Designing an antibody against a DUF5666 domain

The target is a DUF5666 domain-containing protein from Candidatus Brennerbacteria bacterium CG11_big_fil_rev_8_21_14_0_20_43_10, with this sequence: MITSLITTASGEVTEISDRTLTLSKEGDTLTILIKEDTPIYQEIPSEEIEGVPTPVGKKEIEFGEIKIGDKVNISCQLKVDGSLEGVDVMVLP

The starting binder is an antibody Fv: VH: DVQLQESGPSLVKPSQTLSLTCSVTGDSVTSNAWSWIRKFPGNRLEYMGFVSKKGKAQYNPSLKSRISITRDTSKNQYYLDLNSVTTEDTATYYCANFNLVYWGQGTLVTVSA VL: DIVLTQSPATLSVTPGNSVSLSCRASQSILQFLHWYQQKSHESPRLLIKYVVTPLSGIPSRFSGSGSGTDFTLSINSVETEDFGMYFCQQSDGFPLTFGGGTKLEIK

Co-folded model of the target and the binder:
Amino acid sequence: MITSLITTASGEVTEISDRTLTLSKEGDTLTILIKEDTPIYQEIPSEEIEGVPTPVGKKEIEFGEIKIGDKVNISCQLKVDGSLEGVDVMVLP
Amino acid sequence: DVQLQESGPSLVKPSQTLSLTCSVTGDSVTSNAWSWIRKFPGNRLEYMGFVSKKGKAQYNPSLKSRISITRDTSKNQYYLDLNSVTTEDTATYYCANFNLVYWGQGTLVTVSA
Amino acid sequence: DIVLTQSPATLSVTPGNSVSLSCRASQSILQFLHWYQQKSHESPRLLIKYVVTPLSGIPSRFSGSGSGTDFTLSINSVETEDFGMYFCQQSDGFPLTFGGGTKLEIK
């Protein structure tokens, strides 16, 4: 039995409830739990690189900064109970 | 839309400074952050560094004592200076934006006595 | 530096068949993995960012998968214009690094 399946899901956020994100893409939906220790990043476009930040073009944000309509990529772990849990989140511009 | 073009010498002697120009069209050099990347013979790519919108640069530690990336806003250009070159610096040099979406066509620089 | 190891070094394929290209990172890079195509005498072209997100205009036959340390670029039904070099690139740590490339060639 596979106990550590990890995959990257993508979609638009259509629902946010109690640290759970619902993504939609091409008529499919996924619901993913984002625990408090799961890192959430936002891409910094090259047009917004003002100084010499951490030079990888991303910044960490809080769960509450994710909005309905945001496009996200989420690395997900499939748990043995069939639920999806986020390993990390990238909010795309 | 945005276009980048490298220019500079195709041949540089060892111990000299390799100096390249990236000309930017379709955008202002101050409206973006800009990178230099090189590709060695054998297809190995190396990220060299970037300059931010405010003119601050960060460099690959492997090059930091030899590299300088600067810009001239009046000419809408940014530059690569690589000091004290050896034959191991022979490569095709590319300019690109920070997120590596827009690339120049590349220019081959050969370091040879 | 974060090392990206691509395999195989060369992949020979008949047009119309499907292929998968591997990229393995020396440490977890989460989803900060991007794929480029470079044809002869051209500059690199970004195909897919953040593992799975294709850039505008990229044919749907290109797709990415993976997370953490193991990543795959898949090309469903390879076309003649797809032959060339493919590179993965990570943006989790500085300096940014590239894999050694996979050459996709006609069988």

The site spans target strands bearing Thr8, Tyr41, Glu43, Lys58, Asn73, Asp88 and Met90, a short helix with Ser46 and Glu47, and a loop from Ile49 to Gly57. Numbering is sequential along each chain, without an antibody scheme. Every structure and effect here comes from computational prediction, not measurement. Each mutant is compared with the running best, initially the starting binder.

1. What does heavy-chain Q58F + light-chain Q31L do? Gln58 in CDR-H2 touches target Val52 and Pro55, while Gln31 in CDR-L1 hydrogen-bonds to target Asn73 and Asp88. Result: a predicted gain, and this mutant becomes the running best. Phe58 lies against target Glu50 and Pro55, and Leu31 meets target Asn73, Ile74, Asp88 and Met90. Nonpolar contact may outweigh the lost hydrogen bonds, though neither replacement can be credited alone.

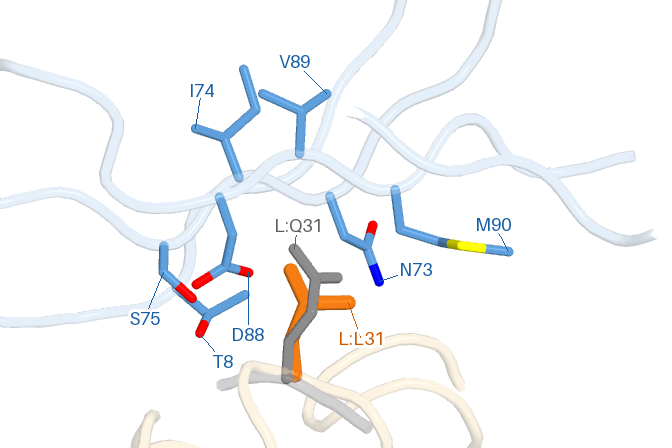
Light-chain Q31L near target Asn73, Ile74, Asp88 and Met90, with the old side chain gray, the new one orange and target residues blue. Throughout, dashed lines are the polar contacts of just the one model drawn; the text goes by what most predictions agree on, which may be fewer bonds.

2. How does light-chain Y50W + D92E fare? Tyr50 in CDR-L2 hydrogen-bonds to target Glu43 and rests on Met90 and Leu92; Asp92 in CDR-L3 forms a salt bridge with target Lys58. Result: predicted binding is weaker, so both are dropped. Trp50 reaches target Pro93 but loses the Glu43 bond, plausibly for want of a hydroxyl. Glu92 keeps the salt bridge but loses a backbone hydrogen bond to that lysine.

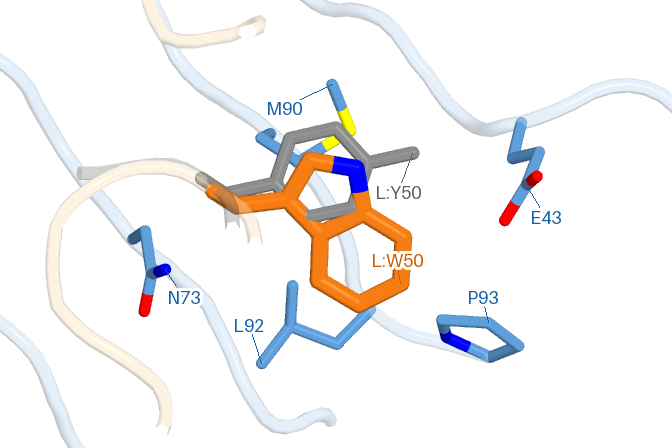
Light-chain Y50W with target Glu43, Asn73, Met90, Leu92 and Pro93.

3. What about light-chain L30F + F94I? Leu30 in CDR-L1 touches target Tyr41 and Asp88, and Phe94 in CDR-L3 touches target Pro55. Result: a predicted loss, and neither is kept. Ile94 adds target Val56, but Phe30 loses Tyr41, and heavy-chain Lys56 and Phe58 lose target Glu50. Reshaping these side chains may shift how the binder sits.

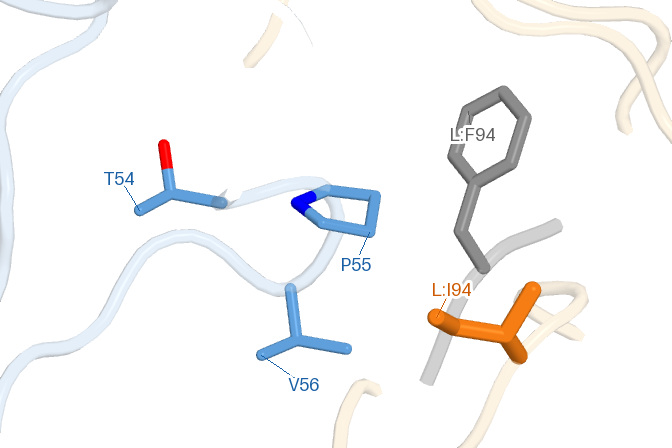
Light-chain F94I with target Thr54, Pro55 and Val56.

4. How does heavy-chain F58Y + light-chain L30N compare? Phe58 contacts target Glu50 and Pro55, and Leu30 contacts target Tyr41 and Asp88. Result: computed binding is about level, and the running best stands. Tyr58 retains only Pro55, and Asn30 only Asp88. The lost contacts apparently contribute little, or something else offsets them.

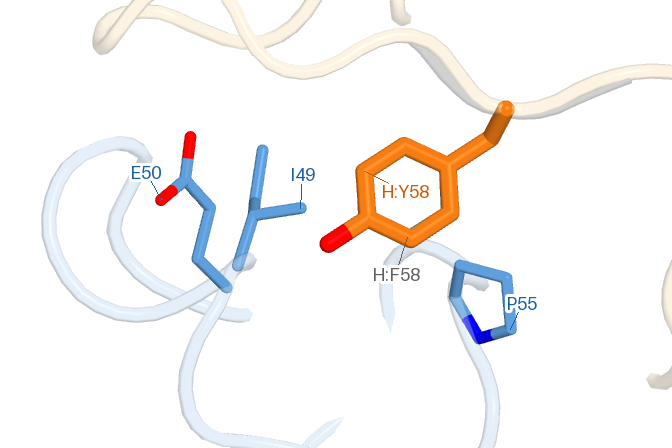
Heavy-chain F58Y with target Ile49, Glu50 and Pro55.

5. What follows from heavy-chain F98Y + light-chain L31Y? Phe98 in CDR-H3 rests on target Ile49, Val56 and Gly57, while Leu31 sits against target Asn73, Ile74, Asp88 and Met90. Result: a large predicted loss, and the mutant is discarded. It has no reliably modelled placement, so its contacts cannot be read. A bulky ring might crowd the leucine's space, but that replacement is not isolated.

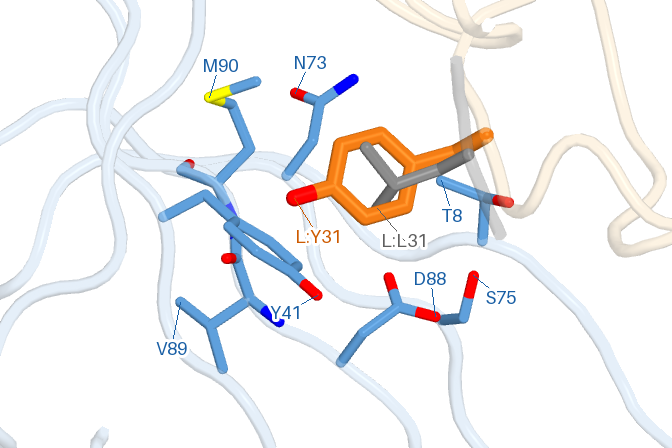
Light-chain L31Y with target residues including Asn73, Asp88 and Met90.

6. What is the effect of heavy-chain K53Y + light-chain D92E? Lys53 in CDR-H2 touches target Ser46 and forms a salt bridge with Glu47; Asp92 pairs with target Lys58. Result: predicted binding hardly changes, and neither is adopted. Tyr53 spreads from target Ser46 to Glu50 and hydrogen-bonds to the Glu47 backbone, perhaps repaying the lost salt bridge. Glu92 preserves the aspartate's contacts, which suggests that Y50W is the likelier cause of the loss in mutant 2.

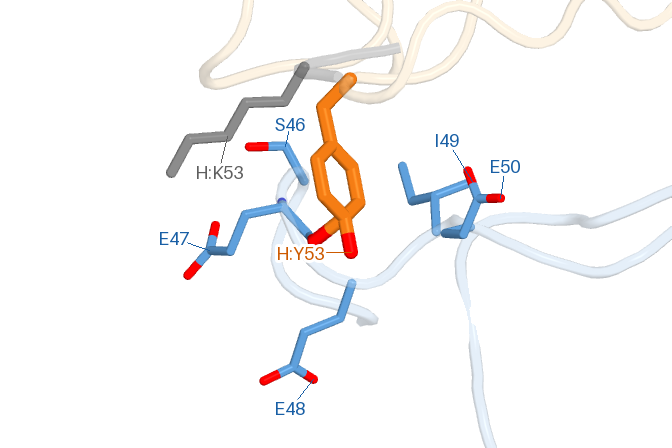
Heavy-chain K53Y along target Ser46 to Glu50.

7. Where does heavy-chain N32E + F98Y lead? Asn32 in CDR-H1 grazes target Ser46, and Phe98 contacts target Ile49, Val56 and Gly57. Result: computed binding goes down, leaving the running best in place. Glu32 finds no lasting partner, and Tyr98 only brushes target Ile44, Pro55 and Val56. Added negative charge may suit this glutamate-rich stretch poorly, although the ring's looser fit could also matter.

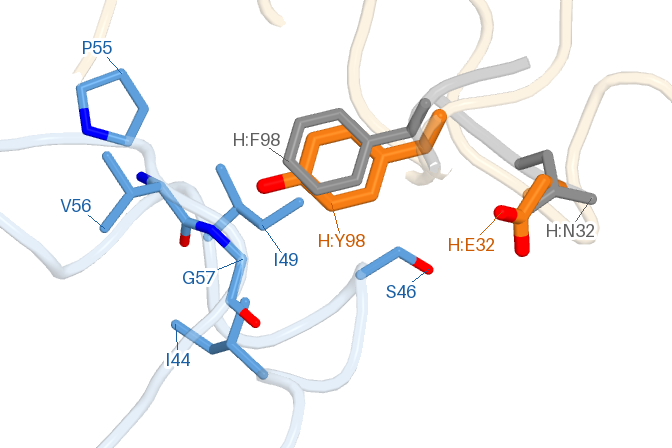
Heavy-chain N32E + F98Y with target Ile44, Ser46, Ile49, Pro55, Val56 and Gly57.

8. What does light-chain T53F do? Thr53 in CDR-L2 hydrogen-bonds to target Asn73 and touches Leu92. Result: it is predicted to impair binding greatly and is rejected. Phe53 contacts target Lys71, Val72, Asn73 and Leu92 but cannot make the threonine's bond, and light-chain Tyr50 loses its bond to target Glu43. Despite new contacts elsewhere, this spot appears to need a small polar side chain.

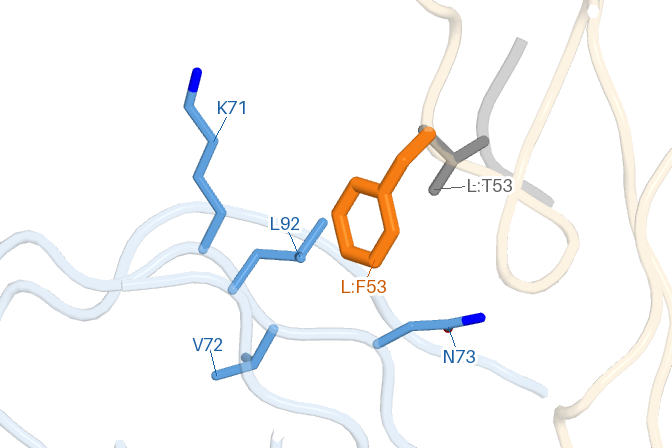
Light-chain T53F with target Lys71, Val72, Asn73 and Leu92.

9. How does heavy-chain A33S + light-chain S91G turn out? Ala33 in CDR-H1 skims target Ser46 and Ile49, while Ser91 in CDR-L3 skims target Val56 and Lys58. Result: predicted binding stays much the same, and neither is retained. Ser33 remains marginal, and Gly91 makes a backbone hydrogen bond with target Val56. Such lightly engaged side chains probably have little to lose.

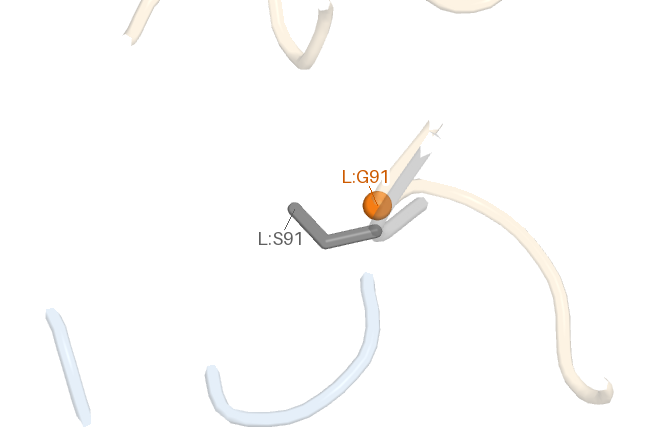
Light-chain S91G, with no target residue close enough to draw.

10. What happens with light-chain L30R? Leu30 lies against target Tyr41 and Asp88. Result: the replacement is computed to be favorable and joins the running best. Arg30 hydrogen-bonds to target Tyr41 and forms a salt bridge with Asp88. A long, positive side chain seems to satisfy both partners in a way that leucine, phenylalanine and asparagine do not. Contacts along the target loop also rearrange.

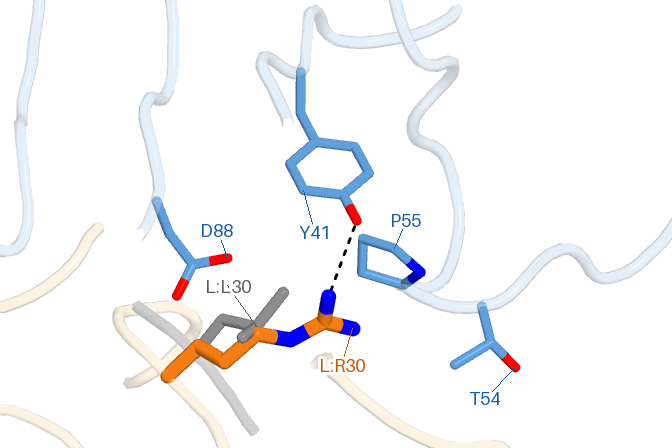
Light-chain L30R with target Tyr41, Thr54, Pro55 and Asp88.

11. What comes of light-chain Y50D + V52Y? Tyr50 hydrogen-bonds to target Glu43 and touches Lys58, Met90 and Leu92; its CDR-L2 neighbor Val52 touches target Thr8. Result: predicted binding is far weaker, and both are dropped. No dependable arrangement of the complex emerges. Aspartate would remove the ring and bring negative charge near target Glu43, while tyrosine might crowd Thr8, but either explanation is conjecture.

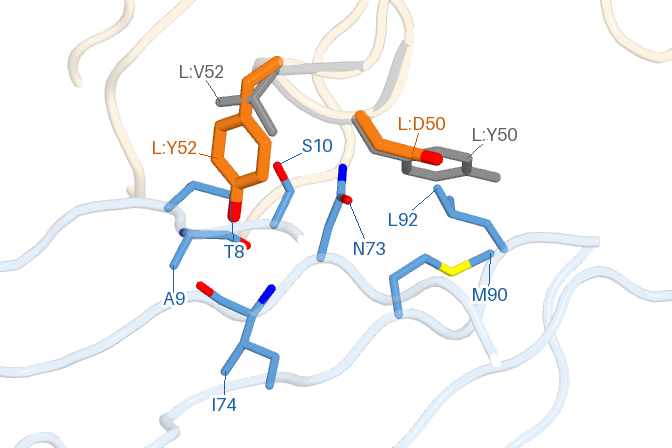
Light-chain Y50D + V52Y laid onto the earlier design's pose, with target residues including Thr8, Asn73, Met90 and Leu92.

12. How does heavy-chain S52T + light-chain V51L fare? Ser52 in CDR-H2 just reaches target Ile49, and Val51 in CDR-L2 touches target Thr8. Result: computed binding is essentially unchanged, so the running best remains. Thr52 contacts target Ile49 and Glu50, and Leu51 keeps Thr8. Light-chain Ser67 loses target Thr7 and Ser75, so gains and losses may cancel.

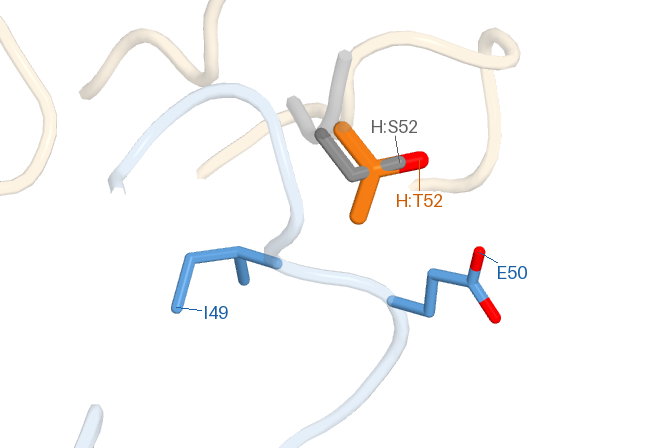
Heavy-chain S52T with target Ile49 and Glu50.

13. What about heavy-chain K54Y + light-chain L96I? Lys54 in CDR-H2 forms a salt bridge with target Glu50, and Leu96 in CDR-L3 touches target Val56. Result: there is no clear predicted change, and neither is carried forward. Tyr54 still lies against Glu50, and Ile96 against Val56. The salt bridge seems dispensable, perhaps because water competes for its charges.

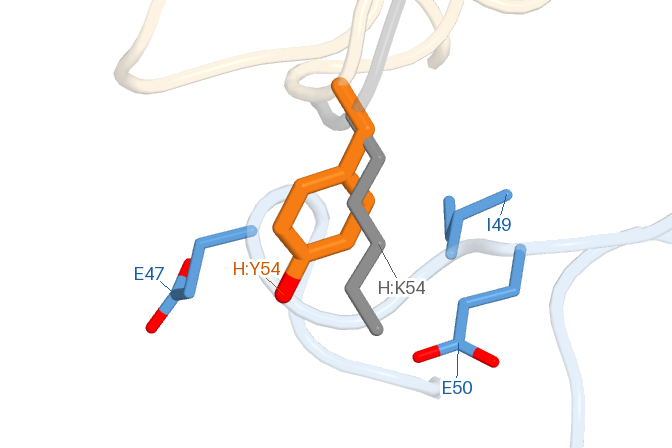
Heavy-chain K54Y with target Glu47, Ile49 and Glu50.

14. What does heavy-chain K53G + N99F do? Lys53 touches target Glu47 and hydrogen-bonds to its backbone, while Asn99 in CDR-H3 makes only faint contact with target Glu43. Result: the pair is predicted to improve binding and enters the running best. Gly53 hardly reaches Glu47, whereas Phe99 settles against target Glu43 and Ile49. Covering that isoleucine with a ring is a plausible cause, though glycine's flexibility may contribute.

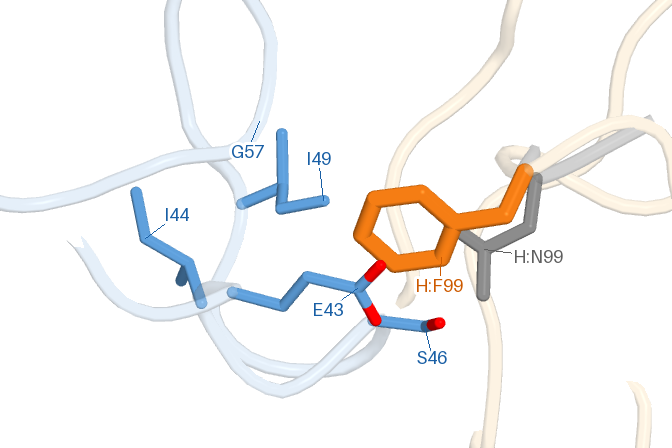
Heavy-chain N99F with target Glu43, Ile44, Ser46, Ile49 and Gly57.

15. How does heavy-chain F58H + F98Y compare? Phe58 contacts target Glu50, Gly51 and Val52, and Phe98 contacts target Ile49 and Gly57. Result: predicted binding holds steady, and the running best is kept. His58 hydrogen-bonds to the target Gly51 backbone, and Tyr98 keeps its contacts while bonding to the Gly57 backbone. These bonds may merely repay the cost of shedding water. Tyr98 is tolerated here, so the losses in mutants 5 and 7 may reflect the accompanying replacements or the earlier background.

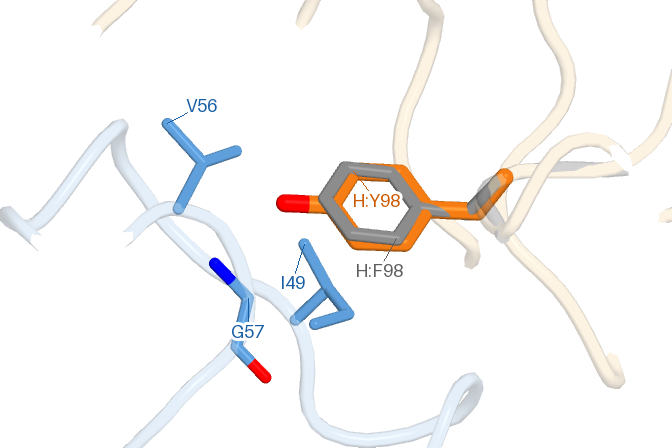
Heavy-chain F98Y with target Ile49, Val56 and Gly57.

The overall best is mutant 14, carrying heavy-chain K53G + Q58F + N99F and light-chain L30R + Q31L. Its interface is confidently modelled, and its predicted binding is far stronger than the starting binder's.

Its sequence is: VH: DVQLQESGPSLVKPSQTLSLTCSVTGDSVTSNAWSWIRKFPGNRLEYMGFVSGKGKAFYNPSLKSRISITRDTSKNQYYLDLNSVTTEDTATYYCANFFLVYWGQGTLVTVSA VL: DIVLTQSPATLSVTPGNSVSLSCRASQSIRLFLHWYQQKSHESPRLLIKYVVTPLSGIPSRFSGSGSGTDFTLSINSVETEDFGMYFCQQSDGFPLTFGGGTKLEIK

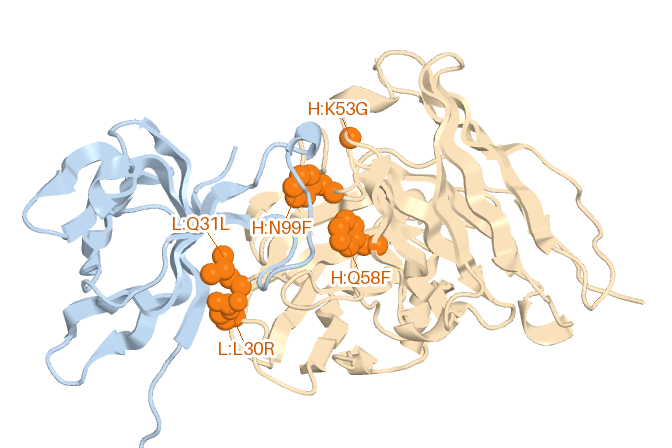
The final complex, with the target pale blue, the binder pale orange and side chains that differ from the start as orange spheres.

Against the target's strands, the predictions favor a long positive side chain at light-chain 30 for Asp88 and Tyr41, and a small hydrogen-bonding one at light-chain 53 for Asn73. These have the clearest support, since each position is tested alone. Evidence from paired replacements favors light-chain Leu31 beside target Met90, and light-chain Tyr50 bonding to target Glu43 while covering Met90 and Leu92.

Along the target loop, the predictions favor aromatic rings: heavy-chain 98 and 99 around Ile49, and heavy-chain 58 near Gly51 and Val52. The lysines at heavy-chain 53 and 54 appear replaceable. Above all, the predictions argue against a bulky nonpolar ring at light-chain 53. Less certainly, they discourage tyrosine at light-chain 31 or 52, tryptophan or aspartate at light-chain 50, and added negative charge near the target's glutamates.